Redesigning a nanobody against RelE

Our target is the translation repressor RelE, from Pseudomonadota.

Here is its sequence: MWRVVFDKKAEKQFNGLDAQVKKRIAKFIDERLIPSSDPRDLGKPLVGKSFGNHIRFRIGDYRLICDIQDQEITILVLRIGHRREIYRG

And here is the starting nanobody: QLQLQESGPGLVKPSETLSLTCTVSGGSSIKEFFLWGWIRQPPGKGLEWIGHIEHLGVTDYEPSLENRVTISVDTSKNQFSLKLSSVTAADTAVYYCARILGRRRVDHRGQGTLVTVSS

Here is the predicted structure of the unmutated complex.
């Protein structure tokens, strides 16, 4: 069972979402990420030197970018946003 | 080592508000993204899910109760709470706070506290 923790930036991004979108993301984390044996199976790795263990998850038009910390059994949510905007920084 | 402890009045008058607090201790933080929730067991009946909240404020409530229930979180105290308004004798039950996983699976729960609604 994985612990999921939000980075401060990701918390702000989450809080700015519509209520229905918040519920969809919360449901994905609770039902898919936390109980998974390997969360990488649910998403795509990001390519590049700065993205190490970063995985992107898709929830409709929204994306989560997470750092998977195997030794701590922790998924750190780094960024949340609409697919058109999340890669702009 | 996760521990959940209910606190609040054991007796509530009809039409008033039932108010309970759950304190989370023993190595888990309320800031971890879990569903923190309330369940109850009325006398002679099975467990009933009331609702849950994650630490950023996303709630889900049992539809038959949603007009009377509020669940909130206080991350600074590592606590979450239940308020159930306009109580009747039907709300008499043992109330448990719990860490809930997807599909309403209870992963861990407190010892429970009896709340009696009586005039």
């Amino acid at each position: 069972m994985w612990r999921v923790v939000f980075d401060k930036k990701a918390e702000k991004q989450f809080n700015g979402l519509d209520a229905q979108v918040k519920k969809r993301i919360a449901k994905f984390i609770d039902e898919r990420l936390i109980p998974s044996s390997d969360p990488r199976d649910l998403g795509k790795p990001l390519v590049g030197k700065s993205f190490g263990n970063h995985i992107r998850f898709r929830i409709g038009d929204y994306r989560l970018i997470c750092d998977i910390q195997d030794q701590e059994i922790t998924i750190l949510v780094l960024r949340i946003g609409h697919r058109r905007e999340i890669y702009r920084g | 080592q996760l521990q959940l402890q209910e606190s609040g009045p054991g007796l509530v008058k009809p039409s008033e508000t039932l108010s309970l607090t759950c304190t989370v201790s023993g190595g888990s933080s309320i800031k971890e993204f879990f569903l923190w929730g309330w369940i109850r067991q009325p006398p002679g009946k099975g467990l009933e899910w009331i609702g849950h909240i994650e630490h950023l404020g996303v709630t889900d409530y049992e539809p038959s109760l949603e007009n009377r229930v509020t669940i909130s979180v206080d991350t600074s105290k590592n606590q979450f709470s239940l308020k159930l308004s306009s109580v009747t004798a039907a709300d008499t039950a043992v109330y448990y706070c719990a860490r809930i996983l997807g599909r309403r699976r209870v992963d861990h729960r407190g010892q429970g506290t009896l709340v009696t609604v009586s005039s």

The structures and effects on binding that follow are all computed rather than measured, and reflect how a structure prediction model judges each interface.

We begin with Glu32Asp, in the nanobody's CDR1, where the glutamate lies against the target's Arg3 and forms a salt bridge with it. Predicted binding is essentially unchanged, so the starting design remains the incumbent, our best so far. Aspartate keeps both interactions, which suggests that a shorter acid reaches the arginine well enough.

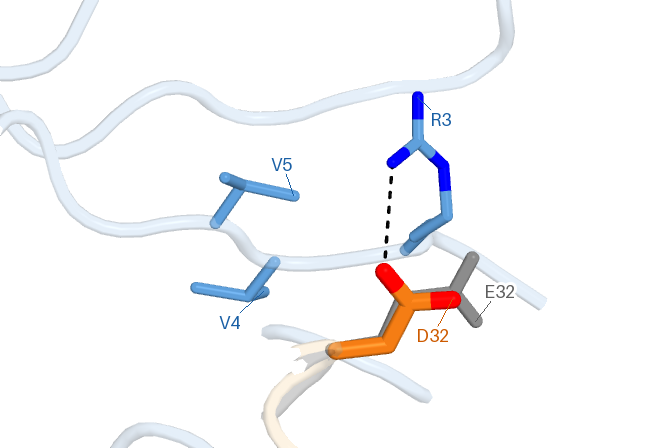
Glu32Asp, with the old side chain in gray, the new one in orange, and target residues Arg3, Val4 and Val5 in blue. These views use one predicted model apiece and draw its polar contacts as dashes; a bond that most other predictions lack is treated as absent in the text.

In CDR3, Leu101Val shortens a side chain that touches RelE's Met1. This variant is predicted to bind better and becomes the incumbent. Valine touches the same methionine, so the contacts alone don't explain the gain.

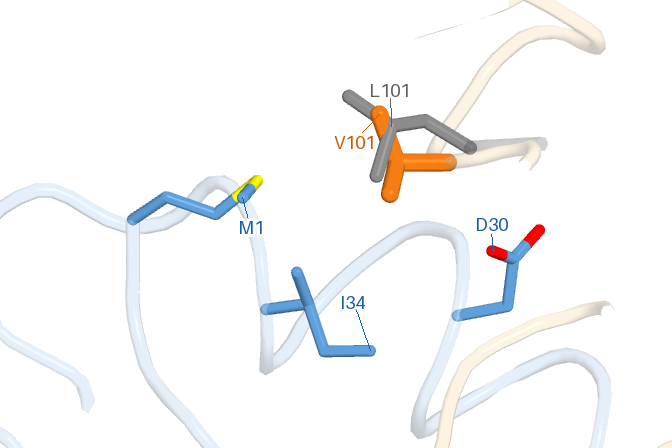
Leu101Val, with target residues Met1, Asp30 and Ile34.

Next door, Gly102Val replaces a glycine whose backbone hydrogen-bonds to the target's Asp30. The result is a large predicted loss. The nanobody can no longer be placed reliably, perhaps because valine, branching so close to the backbone, restricts the shape of the loop.

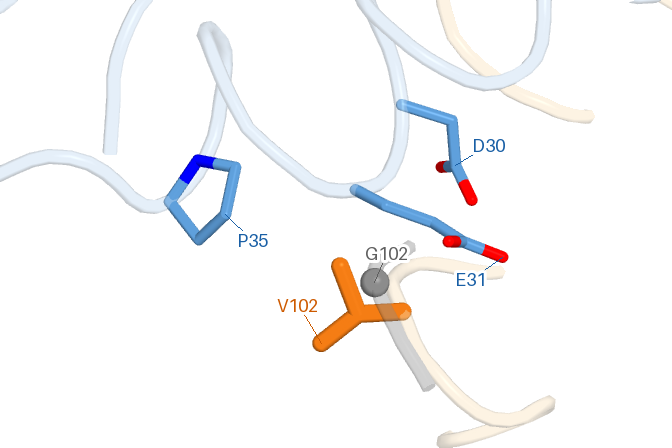
Gly102Val, with target residues Asp30, Glu31 and Pro35.

Now consider Phe33Ile. This CDR1 phenylalanine nestles against RelE's Val4, Phe6, Ala26 and Ile29, while its backbone hydrogen-bonds to that of Val4. The modelled interface deteriorates sharply. No dependable binding arrangement emerges; isoleucine is hydrophobic too, but probably cannot fill the space between strand and helix as the ring does.

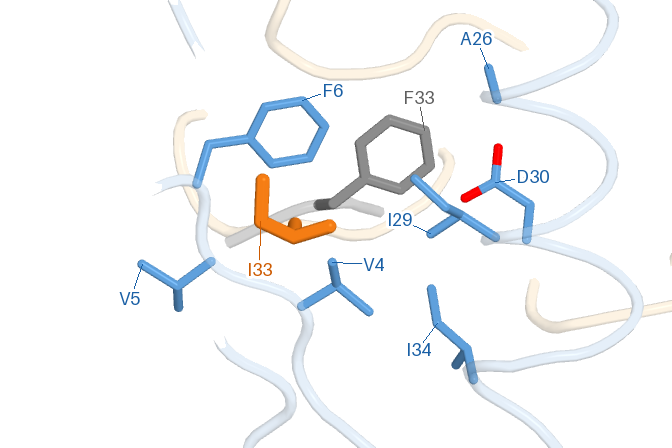
Phe33Ile, with target residues including Val4, Phe6, Ala26 and Ile29.

Val101Gly removes the side chain that meets the target's Met1. This is predicted to impair binding severely. The complex becomes uncertain, plausibly because a nonpolar contact is gone and the loop is more flexible.

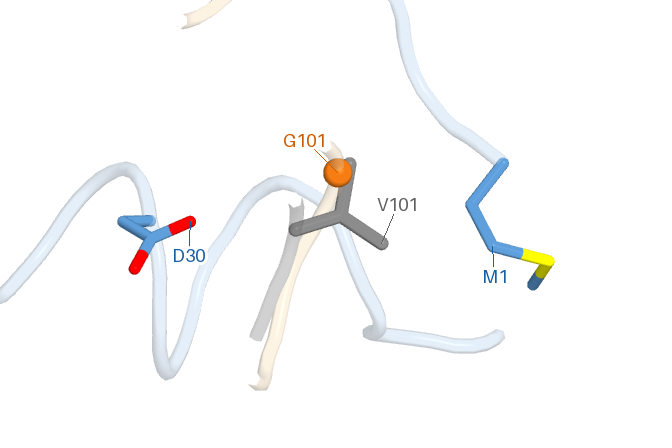
Val101Gly, with target residues Met1 and Asp30.

Val101Lys instead puts a long, charged side chain at that contact with RelE's Met1. The variant is predicted to bind worse, so valine stays. There is no trustworthy structure to inspect, but a charge may be a poor neighbor for methionine.

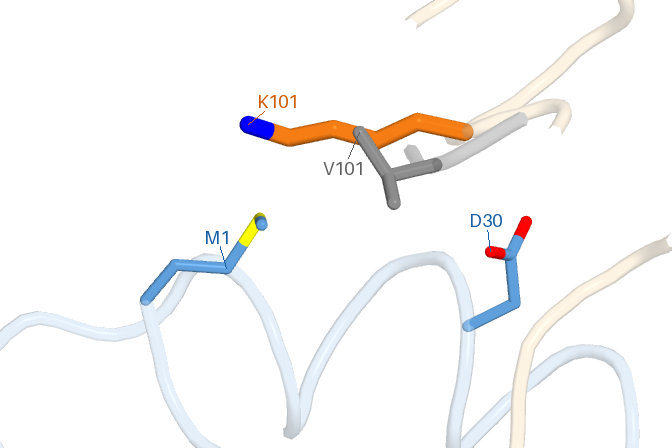
Val101Lys, beside the target's Met1 and Asp30.

With Glu32Trp, we exchange the acid paired with the target's Arg3 for a large aromatic group. This is predicted to destabilize the complex greatly. Its geometry is left in doubt, and the lost charge, the added bulk or both could be responsible.

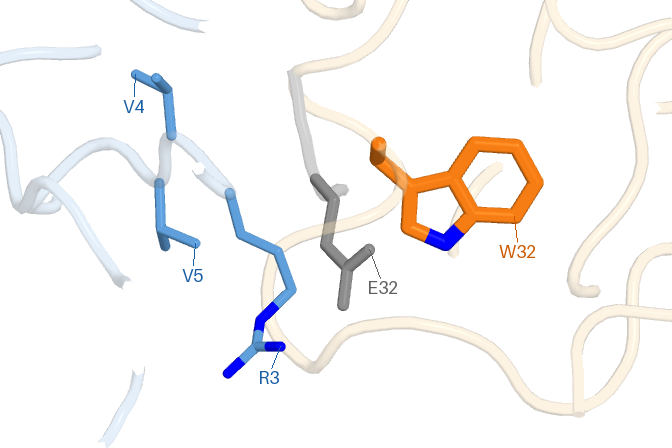
Glu32Trp laid onto the earlier design's pose, with target residues Arg3, Val4 and Val5.

Over in CDR2, Val58Glu alters a residue resting against RelE's helical Phe14, Lys22, Lys23 and Ala26. The predicted loss is large, and no convincing complex remains. The lysines might seem to invite an acid, but valine probably uses their hydrocarbon stems as part of a nonpolar patch, where burying a charge is costly.

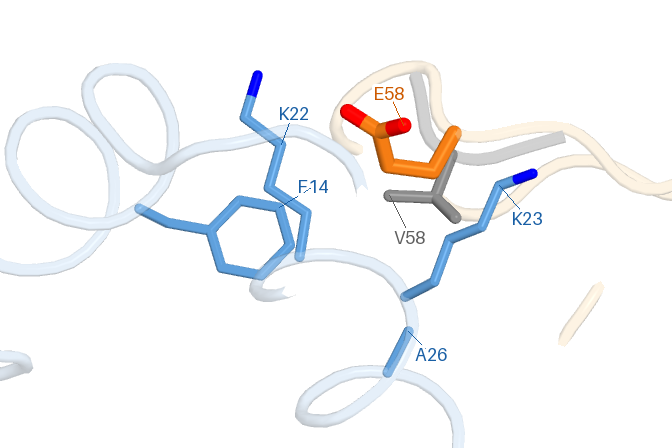
Val58Glu laid onto the earlier design's pose, with target residues Phe14, Lys22, Lys23 and Ala26.

Glu32Tyr offers the target's Arg3 a ring and a hydroxyl in place of its salt-bridge partner. This variant is predicted to bind far worse. Its placement is unreliable, and the likely lesson is that a neutral ring cannot stand in for the charge pair.

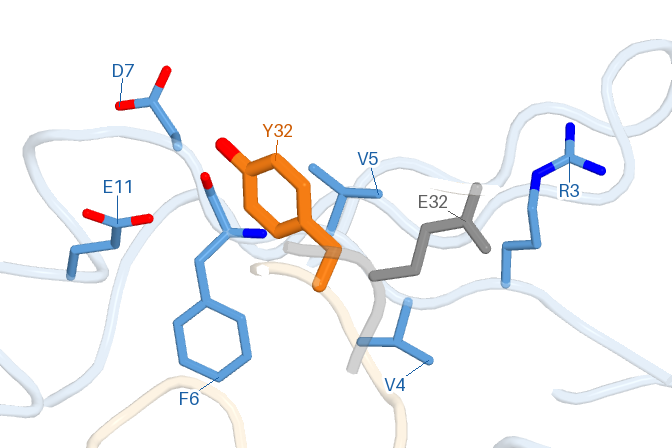
Glu32Tyr laid onto the earlier design's pose, with target residues including Arg3, Val5 and Asp7.

Leu35Lys changes a CDR1 leucine that leans on RelE's Asp30. The modelled interface deteriorates. Lysine keeps that contact and adds a salt bridge, but the nanobody's Val58 loses the target's Lys22, and its Val101 loses the target's Met1. The new charge pair apparently doesn't repay the packing lost elsewhere.

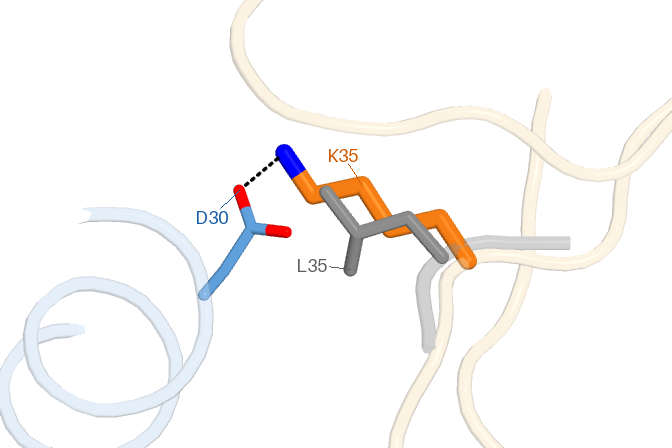
Leu35Lys, with target residue Asp30.

Gly102Lys adds a long side chain where the nanobody's backbone bonds to the target's Asp30. Predicted binding is about the same, and we keep glycine. Lysine preserves the bond and touches RelE's Pro35, while the nanobody's Arg103 gains a backbone hydrogen bond to RelE's Asp30 and packing and a salt bridge with its Glu31. Our Val101 loses the target's Met1, however, which may cancel the benefit.

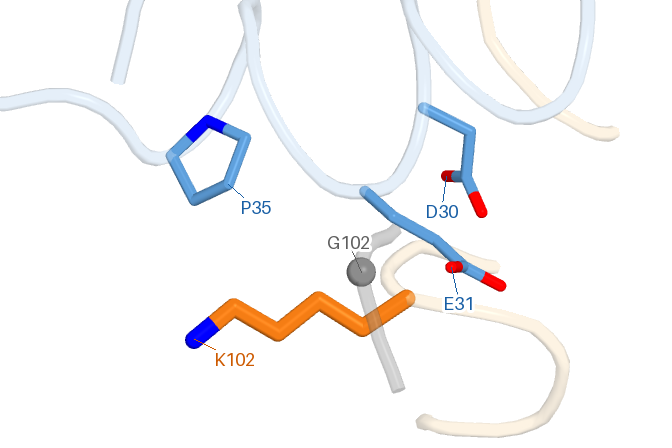
Gly102Lys, with target residues Asp30, Glu31 and Pro35.

Leu35Gln swaps the leucine beside RelE's Asp30 for a neutral amide. This is predicted to improve binding, and the incumbent is now Leu35Gln/Leu101Val. Glutamine both touches and hydrogen-bonds to Asp30, and the nanobody's His55 gains a hydrogen bond to the target's Glu11. An amide seems to satisfy the acid without the disruption seen with lysine.

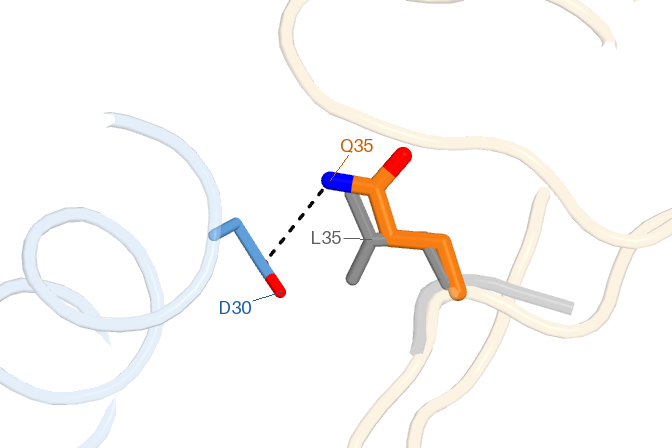
Leu35Gln, beside the target's Asp30.

On this new background we revisit Phe33Ile, replacing the ring that sits among RelE's Val4, Phe6, Ala26 and Ile29. Again there is a large predicted loss, with no credible docking. The nanobody's Gln35 evidently does not make the ring dispensable.

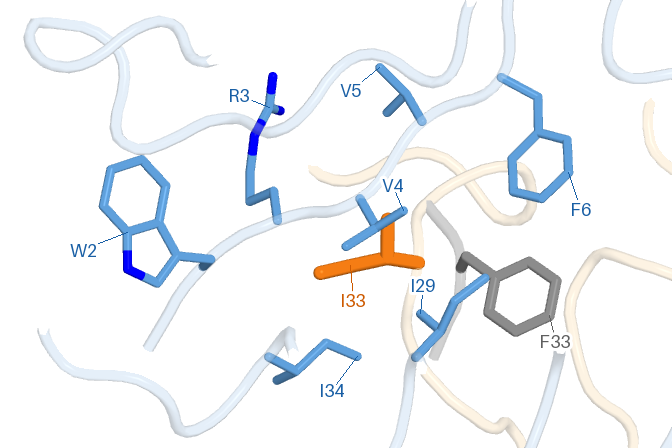
Phe33Ile laid onto the earlier design's pose, with target residues including Val4, Phe6 and Ile29.

Glu32Met replaces the partner of the target's Arg3 with an uncharged chain of similar length. It is predicted to impair binding greatly, and the complex is poorly defined. Since methionine adds little bulk and aspartate is tolerated, the negative charge looks like the important feature.

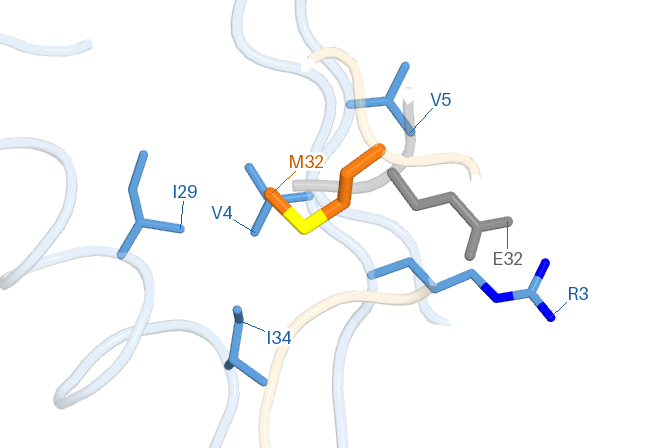
Glu32Met, with target residues including Arg3, Val4 and Val5.

Phe33Asn puts a small polar group where the ring meets RelE's Val4, Phe6, Ala26 and Ile29. The variant is predicted to bind far worse. We can't assign its contacts with confidence, but an amide probably neither fills nor suits this oily patch.

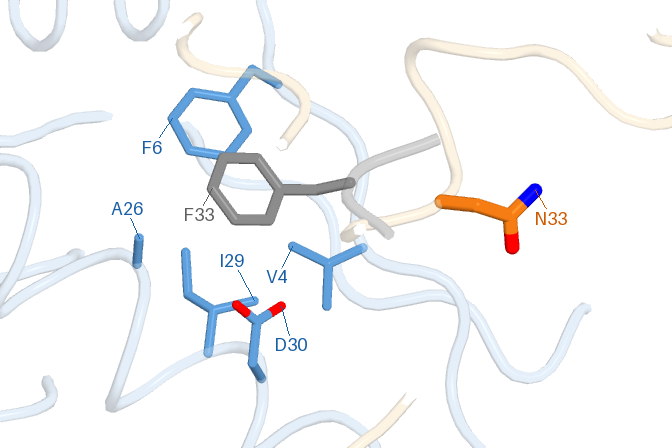
Phe33Asn laid onto the earlier design's pose, with target residues including Val4, Phe6, Ala26 and Ile29.

Gly102His changes a glycine that, in the present incumbent, only grazes the target's Asp30. The modelled interface deteriorates badly, leaving no clear binding mode. Size alone is an unlikely cause, since lysine is tolerated on the earlier background; a rigid ring may be harder to accommodate than a flexible chain.

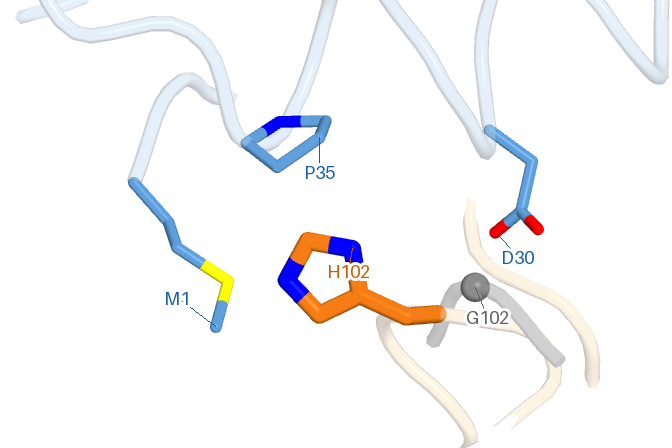
Gly102His, with target residues Met1, Asp30 and Pro35.

Back in CDR2, His55Tyr replaces the histidine that hydrogen-bonds to RelE's Glu11. The predicted gain is large, and the substitution joins the incumbent. Tyrosine keeps a hydrogen bond and also lies against Glu11, while the nanobody's Lys31 gains a salt bridge to the same acid. The longer side chain probably allows bonding and close packing at once.

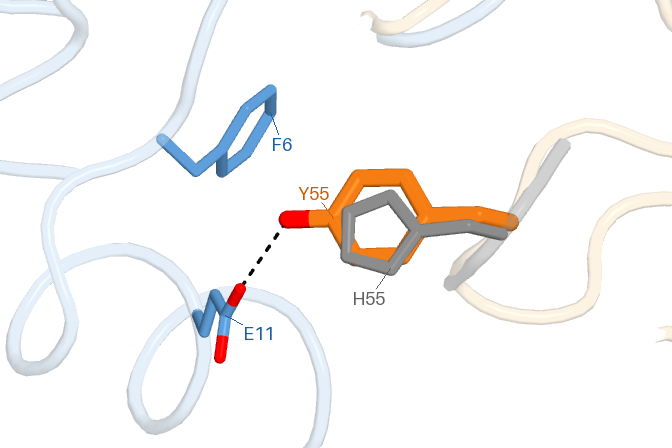
His55Tyr, with target residues Phe6 and Glu11.

Beside it, Glu54Tyr changes an acid that scarcely reaches the target's Ala26. This is predicted to stabilize the complex, so we carry it forward too. Tyrosine rests against RelE's Ala26 and Asp30 and hydrogen-bonds to the latter. Our Lys31 loses its salt bridge, and our Val58 its contact with the target's Ala26, but trading a negative charge for a donor near an acid seems to outweigh both.

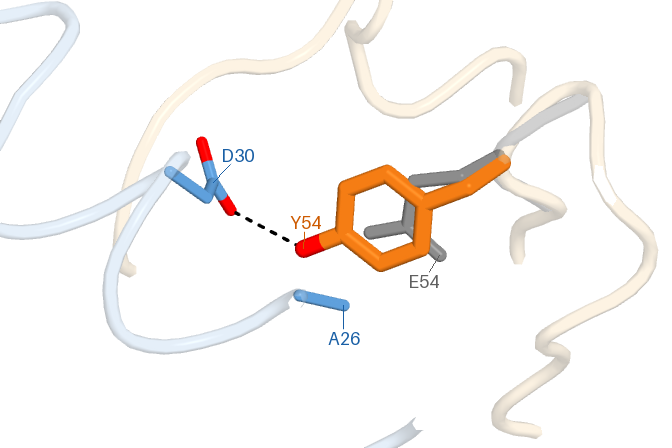
Glu54Tyr, with target residues Ala26 and Asp30.

From this incumbent we try Glu32Tyr again, removing the salt bridge to RelE's Arg3. The variant is predicted to bind worse, and glutamate stays. This time the complex is well defined, with tyrosine hydrogen-bonding to the target's Arg3 and touching both it and Val5. The intervening substitutions may together hold the nanobody in place, yet these contacts apparently fall short of the charge pair.

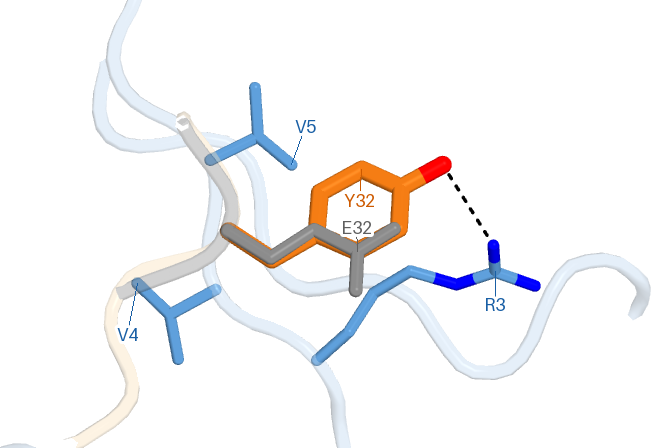
Glu32Tyr, with target residues Arg3, Val4 and Val5.

The best design overall is therefore Leu35Gln/Glu54Tyr/His55Tyr/Leu101Val. Its interface is modelled with confidence, and it is predicted to bind far better than the starting nanobody.

Here is its sequence: QLQLQESGPGLVKPSETLSLTCTVSGGSSIKEFFQWGWIRQPPGKGLEWIGHIYYLGVTDYEPSLENRVTISVDTSKNQFSLKLSSVTAADTAVYYCARIVGRRRVDHRGQGTLVTVSS

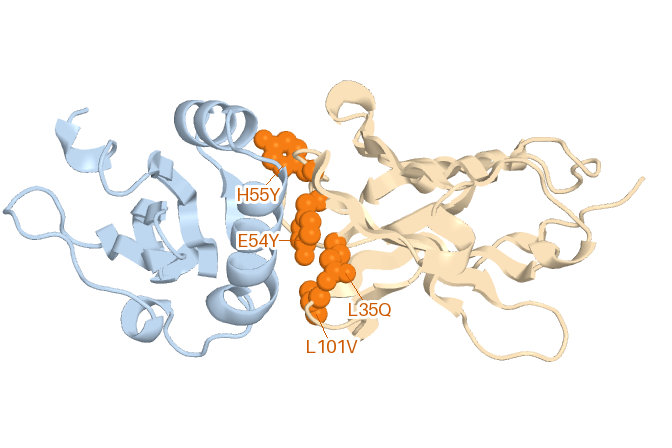
The whole final complex, with RelE in pale blue, the nanobody in pale orange, and the side chains that differ from the start as orange spheres.

So what does RelE want from a binder? The predictions favor an acid at nanobody position 32, facing the target's Arg3, and phenylalanine at 33, spanning the nonpolar patch between strand and helix. For RelE's acids they favor neutral hydrogen-bond donors: glutamine at 35 and tyrosine at 54 for its Asp30, and tyrosine at 55 for its Glu11.

They also favor compact nonpolar side chains, with valine at 58 against the target's Phe14, Lys22 and Lys23, and valine at 101 against its Met1. Glycine at 102 supplies a backbone hydrogen bond to RelE's Asp30, though lysine is tolerated there. The nanobody's Phe34 and Leu56 add packing, but neither is varied, so their preferences remain open.

What the predictions tell us to avoid is removing the charge at 32 or the ring at 33, introducing glutamate at 58 or lysine at 35 or 101, cutting 101 down to glycine, and placing valine or histidine at 102. And a new salt bridge need not improve predicted binding when it comes with lost packing elsewhere.